Engineer: The target is an EthD domain-containing protein: MLFQKFYLLLMGAAAALASDCQEEAAPTWRTDRVRLAGVLKRKEGLTYEEFLTHWLSHGELFKTTNMSKSVLRYDEMPINGTISQMLKSTGALTFDGYDGIALFEGNSYDELLGVLSSPEHEEIIAPDEEKFLTRNATIIIPLDFATILDRDAE

The starting nanobody, numbered sequentially along its chain, is: QVQLQESGGGLEQAGDSLRLSCAASGLTLSFATMGWFRQAPGKEREFVAYITGYERRTYYTNSVKGRFTISRDNAKNTVYLQMNSLKPEDTAVYYCARLFRFTGPPTVSDVDYWGQGTQVTVSS

This is the structural model for those sequences.
């Protein structure tokens, strides 16, 4: 009687774990989502902290625009200088001369490229960028992606 | 200053064809998604067609599908609407528009710039 109850509990737990593993779909390259990254260099004469302050304020300004309504996710990702320097000391190549990455996610490149070509970008966003960015140094990177692991979504 | 200027409207008979043009100034169309809306008398402005800037994908409302063709000429900074097999129910003011959002059927709330409109009248 005791062994049979213990055995049934083990089989139940194994089945539950196997079921959770089997429900997960294999990841694929997404065709319903795209990303666009801007690699940013701060304006000469700004400290890193001044850059971060301007950048957060800039993010709030972006949210007020019509063009932002086509963006599903917008992240401001400052490059961590301390960690970059530590990695460099181990012999790793690091991304020098830049201060951050702005990452946009949307349903299509047409929508994200529409943000860059928007008259609002010229009228509102570009003038604010002149306050804290070396705008002619900005690198634009179109990015397809697949999510391989997302434990926060589990 | 962004301006969208429609032209080519007029009076046509049912079954005829007409081409509308939309010339842009103060806005480069190269990656812009552009479209046409129309407003019949006493009706709300409704979506007709759009064409995306990068992928050149087109989308049409059901009532014009197969009869109307949207196209673009980026070198002339111009968008076109070729309207074939015109029907009296196509009678409306036609508006050129820039779309900032188009993940579903567009509405007027997805437009950030409008043209002034051009009248199309189709008699039976």
């Amino acid at each position: 009687m005791l062994f049979q109850k213990f055995y049934l509990l083990l089989m139940g737990a194994a089945a539950a774990l196997a079921s959770d593993c089997q429900e997960e779909a294999a990841p694929t390259w997404r065709t319903d989502r795209v990303r666009l990254a801007g690699v940013l260099k701060r304006k000469e004469g700004l400290t890193y902290e001044e850059f971060l302050t301007h950048w957060l304020s800039h993010g709030e300004l972006f949210k007020t625009t019509n063009m932002s309504k086509s963006v599903l996710r917008y992240d401001e990702m400052p490059i961590n200088g301390t960690i970059s320097q530590m990695l460099k000391s181990t012999g790793a190549l690091t991304f020098d001369g830049y201060d951050g990455i702005a990452l946009f996610e949307g349903n299509s490149y047409d929508e994200l490229l529409g943000v860059l070509s928007s008259p609002e970008h010229e009228e509102i966003i570009a003038p604010d960028e002149e306050k804290f960015l070396t705008r002619n140094a900005t690198i634009i990177i179109p990015l397809d992606f697949a999510t391989i692991l997302d434990r926060d979504a589990e | 200053q962004v301006q969208l200027q429609e032209s080519g409207g007029g009076l046509e008979q049912a079954g005829d064809s007409l081409r509308l043009s939309c010339a842009a100034s103060g806005l480069t169309l190269s990656f812009a998604t552009m479209g046409w809306f129309r407003q019949a008398p006493g009706k709300e402005r409704e979506f007709v067609a759009y064409i995306t800037g990068y992928e050149r994908r087109t989308y049409y409302t059901n009532s014009v599908k197969g009869r109307f063709t949207i196209s673009r000429d980026n070198a002339k900074n111009t968008v076109y609407l070729q309207m074939n097999s015109l029907k009296p129910e196509d009678t409306a003011v036609y508006y050129c528009a820039r779309l900032f959002r188009f993940t579903g059927p567009p509405t007027v709330s997805d437009v950030d710039y409008w043209g002034q409109g051009t009248q199309v009248t189709v008699s039976s």

Analyst: The structures and binding effects here, however plausible, are computed rather than measured.

Engineer: I'm planning to introduce L27->M in the binder. What happens to binding?

Analyst: Predicted binding increases, so this becomes the working design. In CDR1, both side chains rest against target P119. Flexible methionine may fit the proline ring better, though the contacts show no difference.

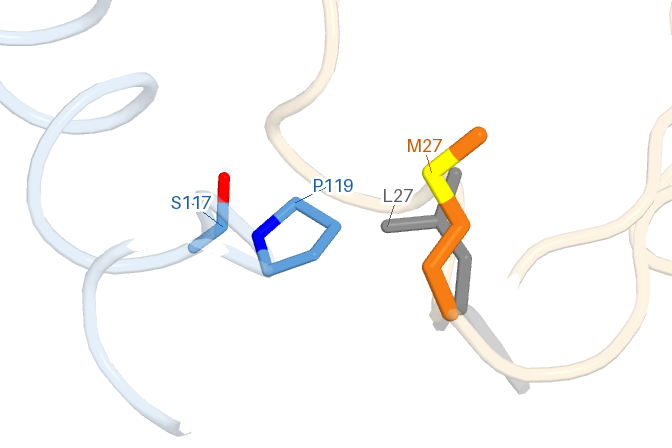
L27->M near target S117 and P119, with the old side chain gray, the new one orange and target residues blue. Only one of the repeated predictions is pictured each time, with dashes for its possible hydrogen bonds; the text counts only contacts that most of the models share.

Engineer: Is binding better after G53->F/R98->N, or not?

Analyst: It's predicted to be far worse. CDR2's G53 grazes target D110, while CDR3's R98 hydrogen-bonds to the target's G114 backbone and lies against S118 and P119. The candidate has no reliable pose, and either substitution could be responsible.

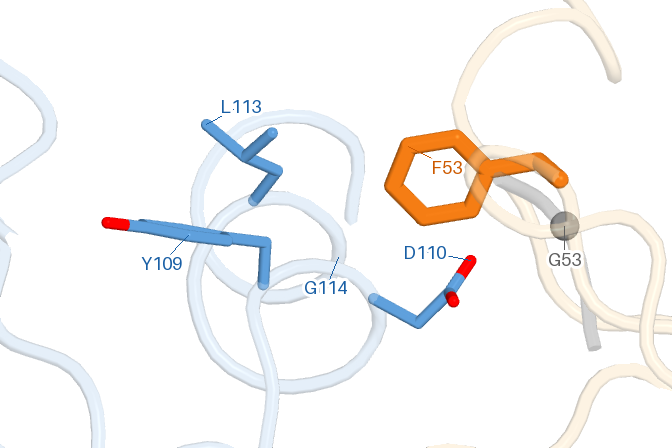
G53->F beside target Y109, D110, L113 and G114.

Engineer: What's the likely effect of Y54->I/R101->Y?

Analyst: Likely a large loss in binding. CDR2's Y54 makes a backbone hydrogen bond to target D110 and leans on target L113, while CDR3's R101 only brushes target K69. Losing the ring at 54 may matter, but the new contacts are uncertain.

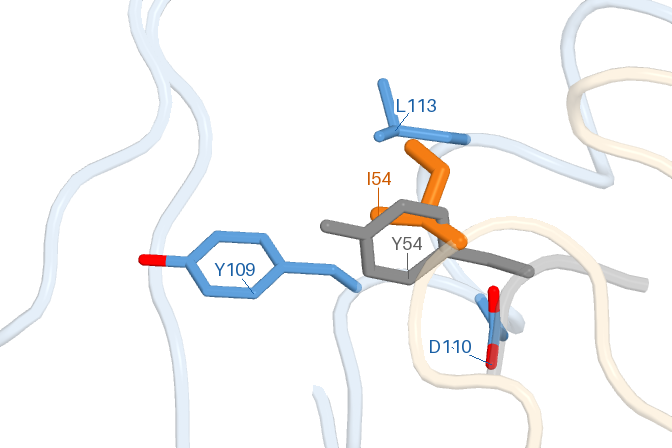
Y54->I beside target Y109, D110 and L113.

Engineer: Is T103->L/Y113->W worse at binding than the working design?

Analyst: Yes, far worse in the prediction. In CDR3, T103 meets target N107 and Y113 meets target P119. Both replacements are bulkier, so crowding is possible, but there is no dependable pose to confirm it.

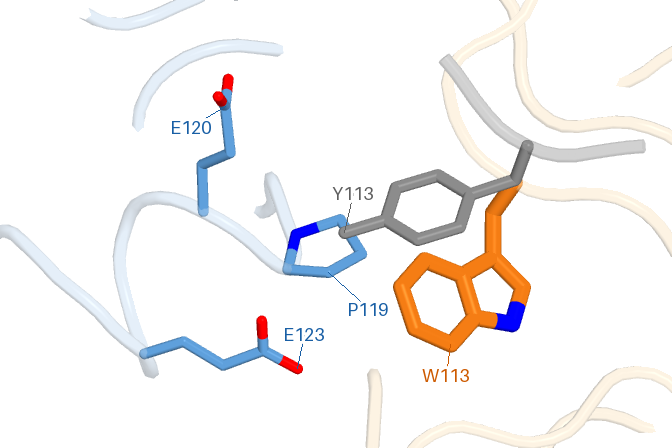
Y113->W near target P119, E120 and E123.

Engineer: I'm thinking about Y54->F/Y113->F for the binder. Worth it?

Analyst: Probably not; binding is predicted to fall. Binder F54 keeps its contacts and adds packing against target D110, F113 stays on target P119, and binder F102 gains a backbone hydrogen bond to target E111. Each substitution removes only a hydroxyl, and the contacts don't explain the drop.

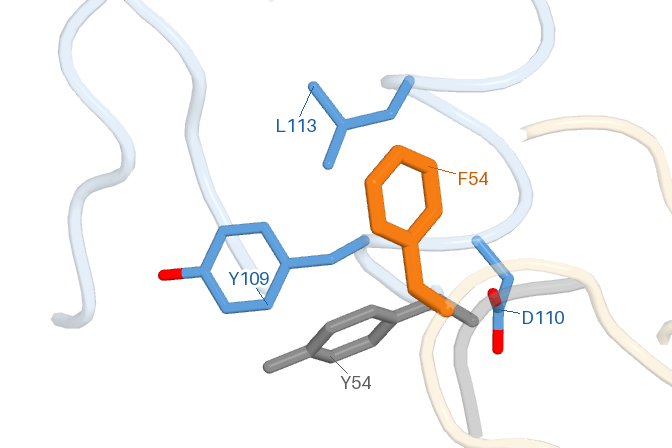
Y54->F with target Y109, D110 and L113.

Engineer: Should R98->A be considered a gain-of-binding variant?

Analyst: No, it's predicted to lose heavily, with no convincing bound arrangement. Alanine probably cannot reach the stretch of target that arginine touches, G114, S118 and P119. As a lone substitution, it shows that position 98 matters.

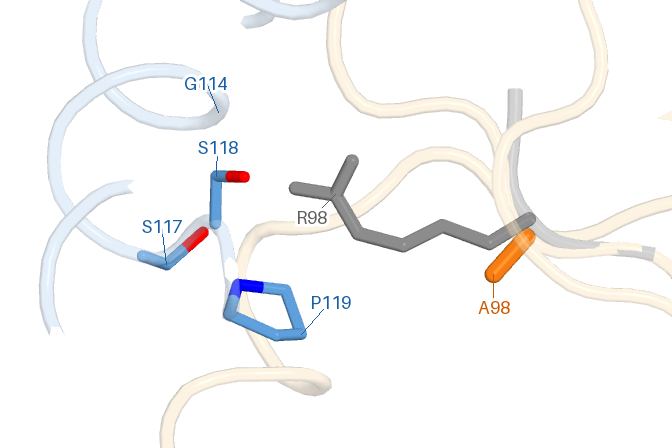
R98->A laid onto the earlier design's pose, near target G114, S117, S118 and P119.

Engineer: What happens to binding if I introduce F100->S/D112->H?

Analyst: Modelled binding decreases sharply. In CDR3, F100 lies against target N66 and K69, and D112 sits near the like-charged target E120. The candidate can't be placed reliably. Any relief of repulsion may be outweighed by losing the phenyl ring.

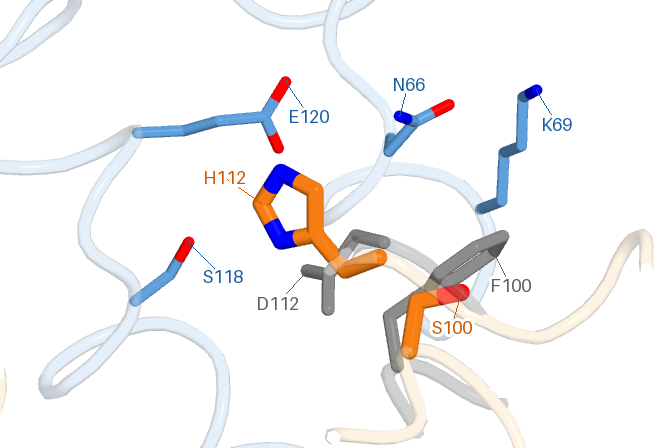
F100->S/D112->H laid onto the earlier design's pose, near target N66, K69, S118 and E120.

Engineer: Is binding better after F102->I/Y113->F?

Analyst: No, it's computed to be much worse, with an uncertain pose. CDR3's F102 covers target D110 and E111, and binder Y113 touches target P119. Branched isoleucine may replace a flat ring poorly, but its effect isn't isolated.

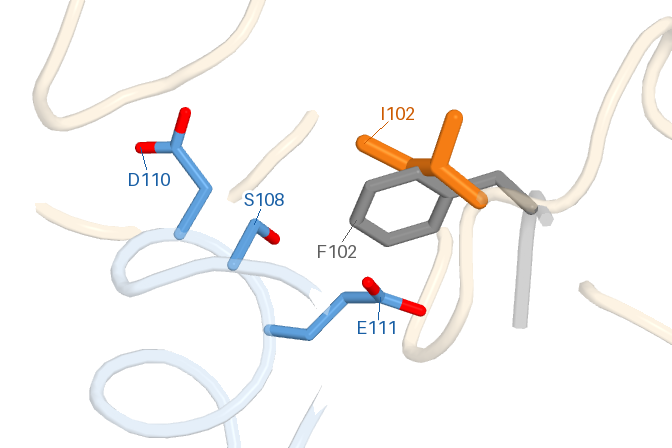
F102->I beside target S108, D110 and E111.

Engineer: What's the likely effect of Y54->R/D112->V?

Analyst: Likely a steep loss. The charges look sensible, with arginine near target D110 and an acid removed near target E120. Yet no trustworthy pose emerges, perhaps because the binder gives up the ring lying on target L113.

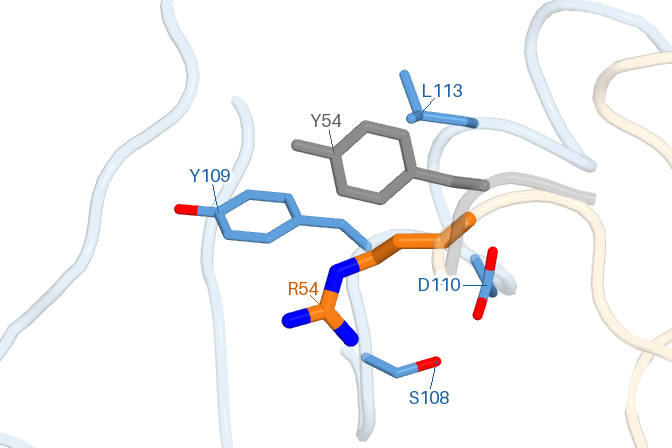
Y54->R laid onto the earlier design's pose, near target Y109, D110 and L113.

Engineer: Does Y54->H/Y113->E bind worse than the working design?

Analyst: Yes, it's expected to be far worse. The two tyrosines meet the target's nonpolar L113 and P119, which may suit smaller, more polar replacements badly. Where those replacements would sit is unresolved.

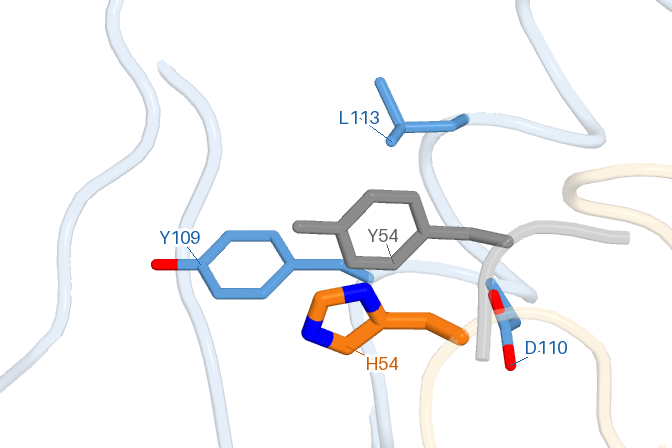
Y54->H near target Y109, D110 and L113.

Engineer: Is G53->L worth trying?

Analyst: Probably not; predicted binding falls. Binder L53 gains a backbone hydrogen bond to target D110, which glycine only skims. Binder E55 and F102 also gain contacts, but binder F31 leaves target L113. Added bulk may shift the loops at that contact's expense.

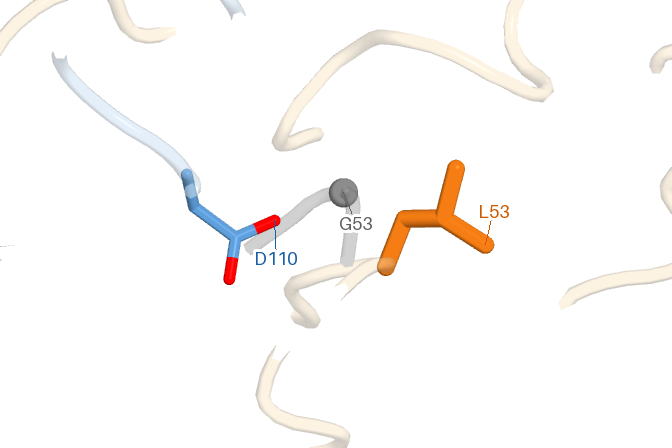
G53->L next to target D110.

Engineer: Does T52->L count as a gain-of-binding variant?

Analyst: No, it loses predicted binding, and its placement is unclear. CDR2's T52 sits against target D110 and hydrogen-bonds to it. Leucine has no hydroxyl to offer a carboxylate, a plausible cause. The working design still carries only L27->M.

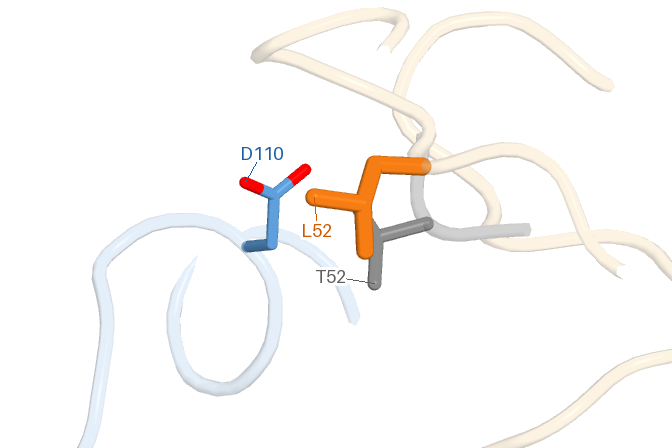
T52->L next to target D110.

Engineer: Suppose I introduce R98->H/S109->E. What happens to binding?

Analyst: Predicted binding increases greatly, and both substitutions join the working design. H98 lacks arginine's bond to target G114 and only grazes target S118 and P119. Binder position 109, also in CDR3, makes no lasting contact before or after.

Elsewhere, binder F31 gains a backbone hydrogen bond to target S117 and binder Y113 a hydrogen bond to target E123, while binder T103 leaves target N107. Histidine may support a loop shape that alanine cannot, but neither substitution can be credited alone.

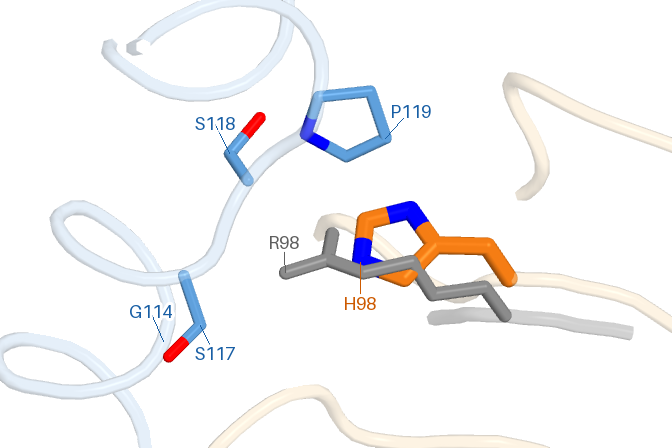
R98->H near target G114, S117, S118 and P119.

Engineer: Is F100->T/Y113->R worse than that working design?

Analyst: Yes, predicted binding is far worse. T100 keeps target N66 but loses K69. R113 stays on target P119 and turns the hydrogen bond with E123 into a salt bridge. Binder V2 and M27 add contacts, but binder R57 loses a salt bridge to target D110. The gains apparently don't make up for losing that bridge and both rings.

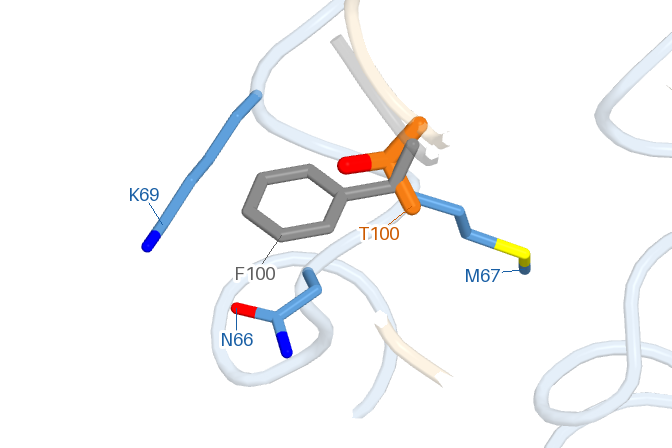
F100->T beside target N66, M67 and K69.

Engineer: I'm considering A32->N/R56->G. Worth it?

Analyst: Probably, yes. A gain is predicted, and both carry forward. In CDR1, A32 hardly reaches target S117, whereas N32 nestles against it and hydrogen-bonds to its backbone, although binder F31 loses its own bond there. CDR2's position 56 has no stable contact either way. The amide is a tempting explanation, but glycine could contribute.

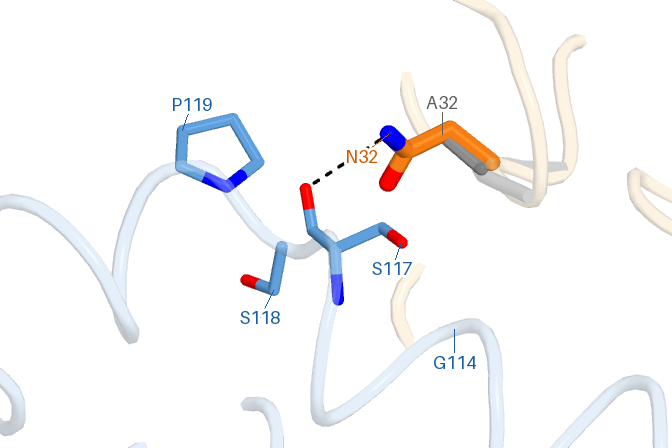
A32->N near target G114, S117, S118 and P119.

Engineer: Should F31->V be considered a gain-of-binding variant?

Analyst: No, computed binding drops a long way. This CDR1 residue trades target L113 for packing and a backbone hydrogen bond at target S117. Binder Y54 loses its packing against target Y109 and D110 and also meets S117. Despite new CDR3 contacts, valine seems too small to replace the ring.

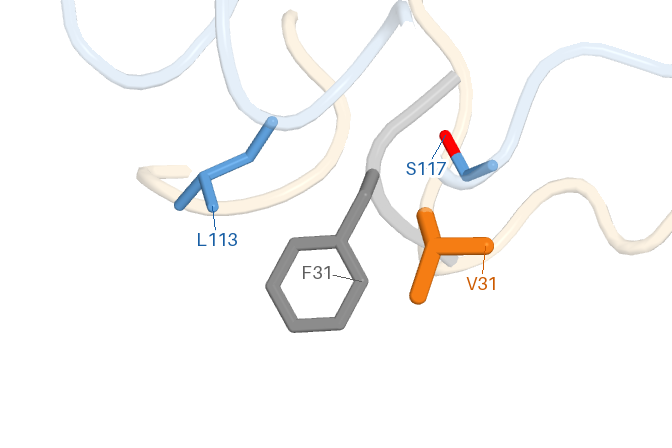
F31->V with target L113 and S117.

Engineer: What happens to binding with G53->K/D112->R?

Analyst: It's predicted to decrease sharply, without a credible pose. These positions lie near target D110 and E120 respectively, so positive charges look attractive. Position 53 may have little room for a side chain, consistent with the leucine and phenylalanine candidates, though arginine could also hurt.

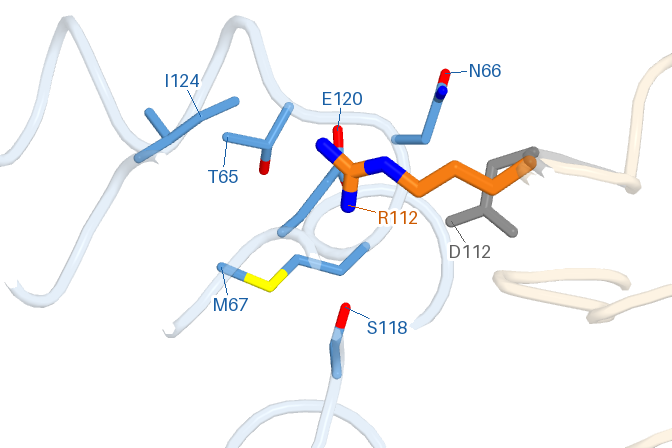
D112->R laid onto the earlier design's pose, near target N66, M67, S118 and E120.

Engineer: Which design comes out best overall?

Analyst: The one carrying L27->M/A32->N/R56->G/R98->H/S109->E, predicted to bind far better than the start, with a confidently modelled interface: QVQLQESGGGLEQAGDSLRLSCAASGMTLSFNTMGWFRQAPGKEREFVAYITGYEGRTYYTNSVKGRFTISRDNAKNTVYLQMNSLKPEDTAVYYCAHLFRFTGPPTVEDVDYWGQGTQVTVSS

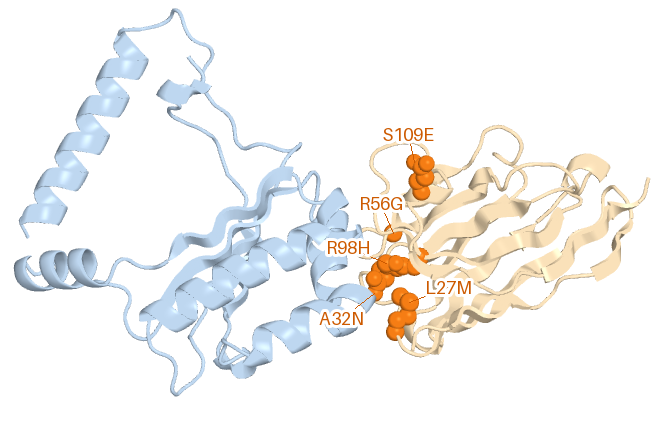
The final complex, target pale blue and binder pale orange, with side chains that differ from the start as orange spheres.

Engineer: What does this target want from a binder?

Analyst: The predictions favor aromatic rings against its helices: binder F31 on target L113, Y54 on target Y109, D110 and L113, F100 on target N66 and K69, and F102 on target D110 and E111. Binder V2, M27 and Y113 gather around target P119. Among the rings, only F31 is tested alone.

They also favor neutral hydrogen-bonding side chains: T52 for target D110, N32 for the target's S117 backbone, and Y113 for target E123. In the binder, H98 is favored together with E109, and N32 together with G56.

Avoid bulk at binder position 53, leucine at 52, alanine at 98, and trading away the rings. Although the site is acidic, every candidate that adds lysine or arginine near its acids is predicted to bind far worse, each with a second substitution alongside.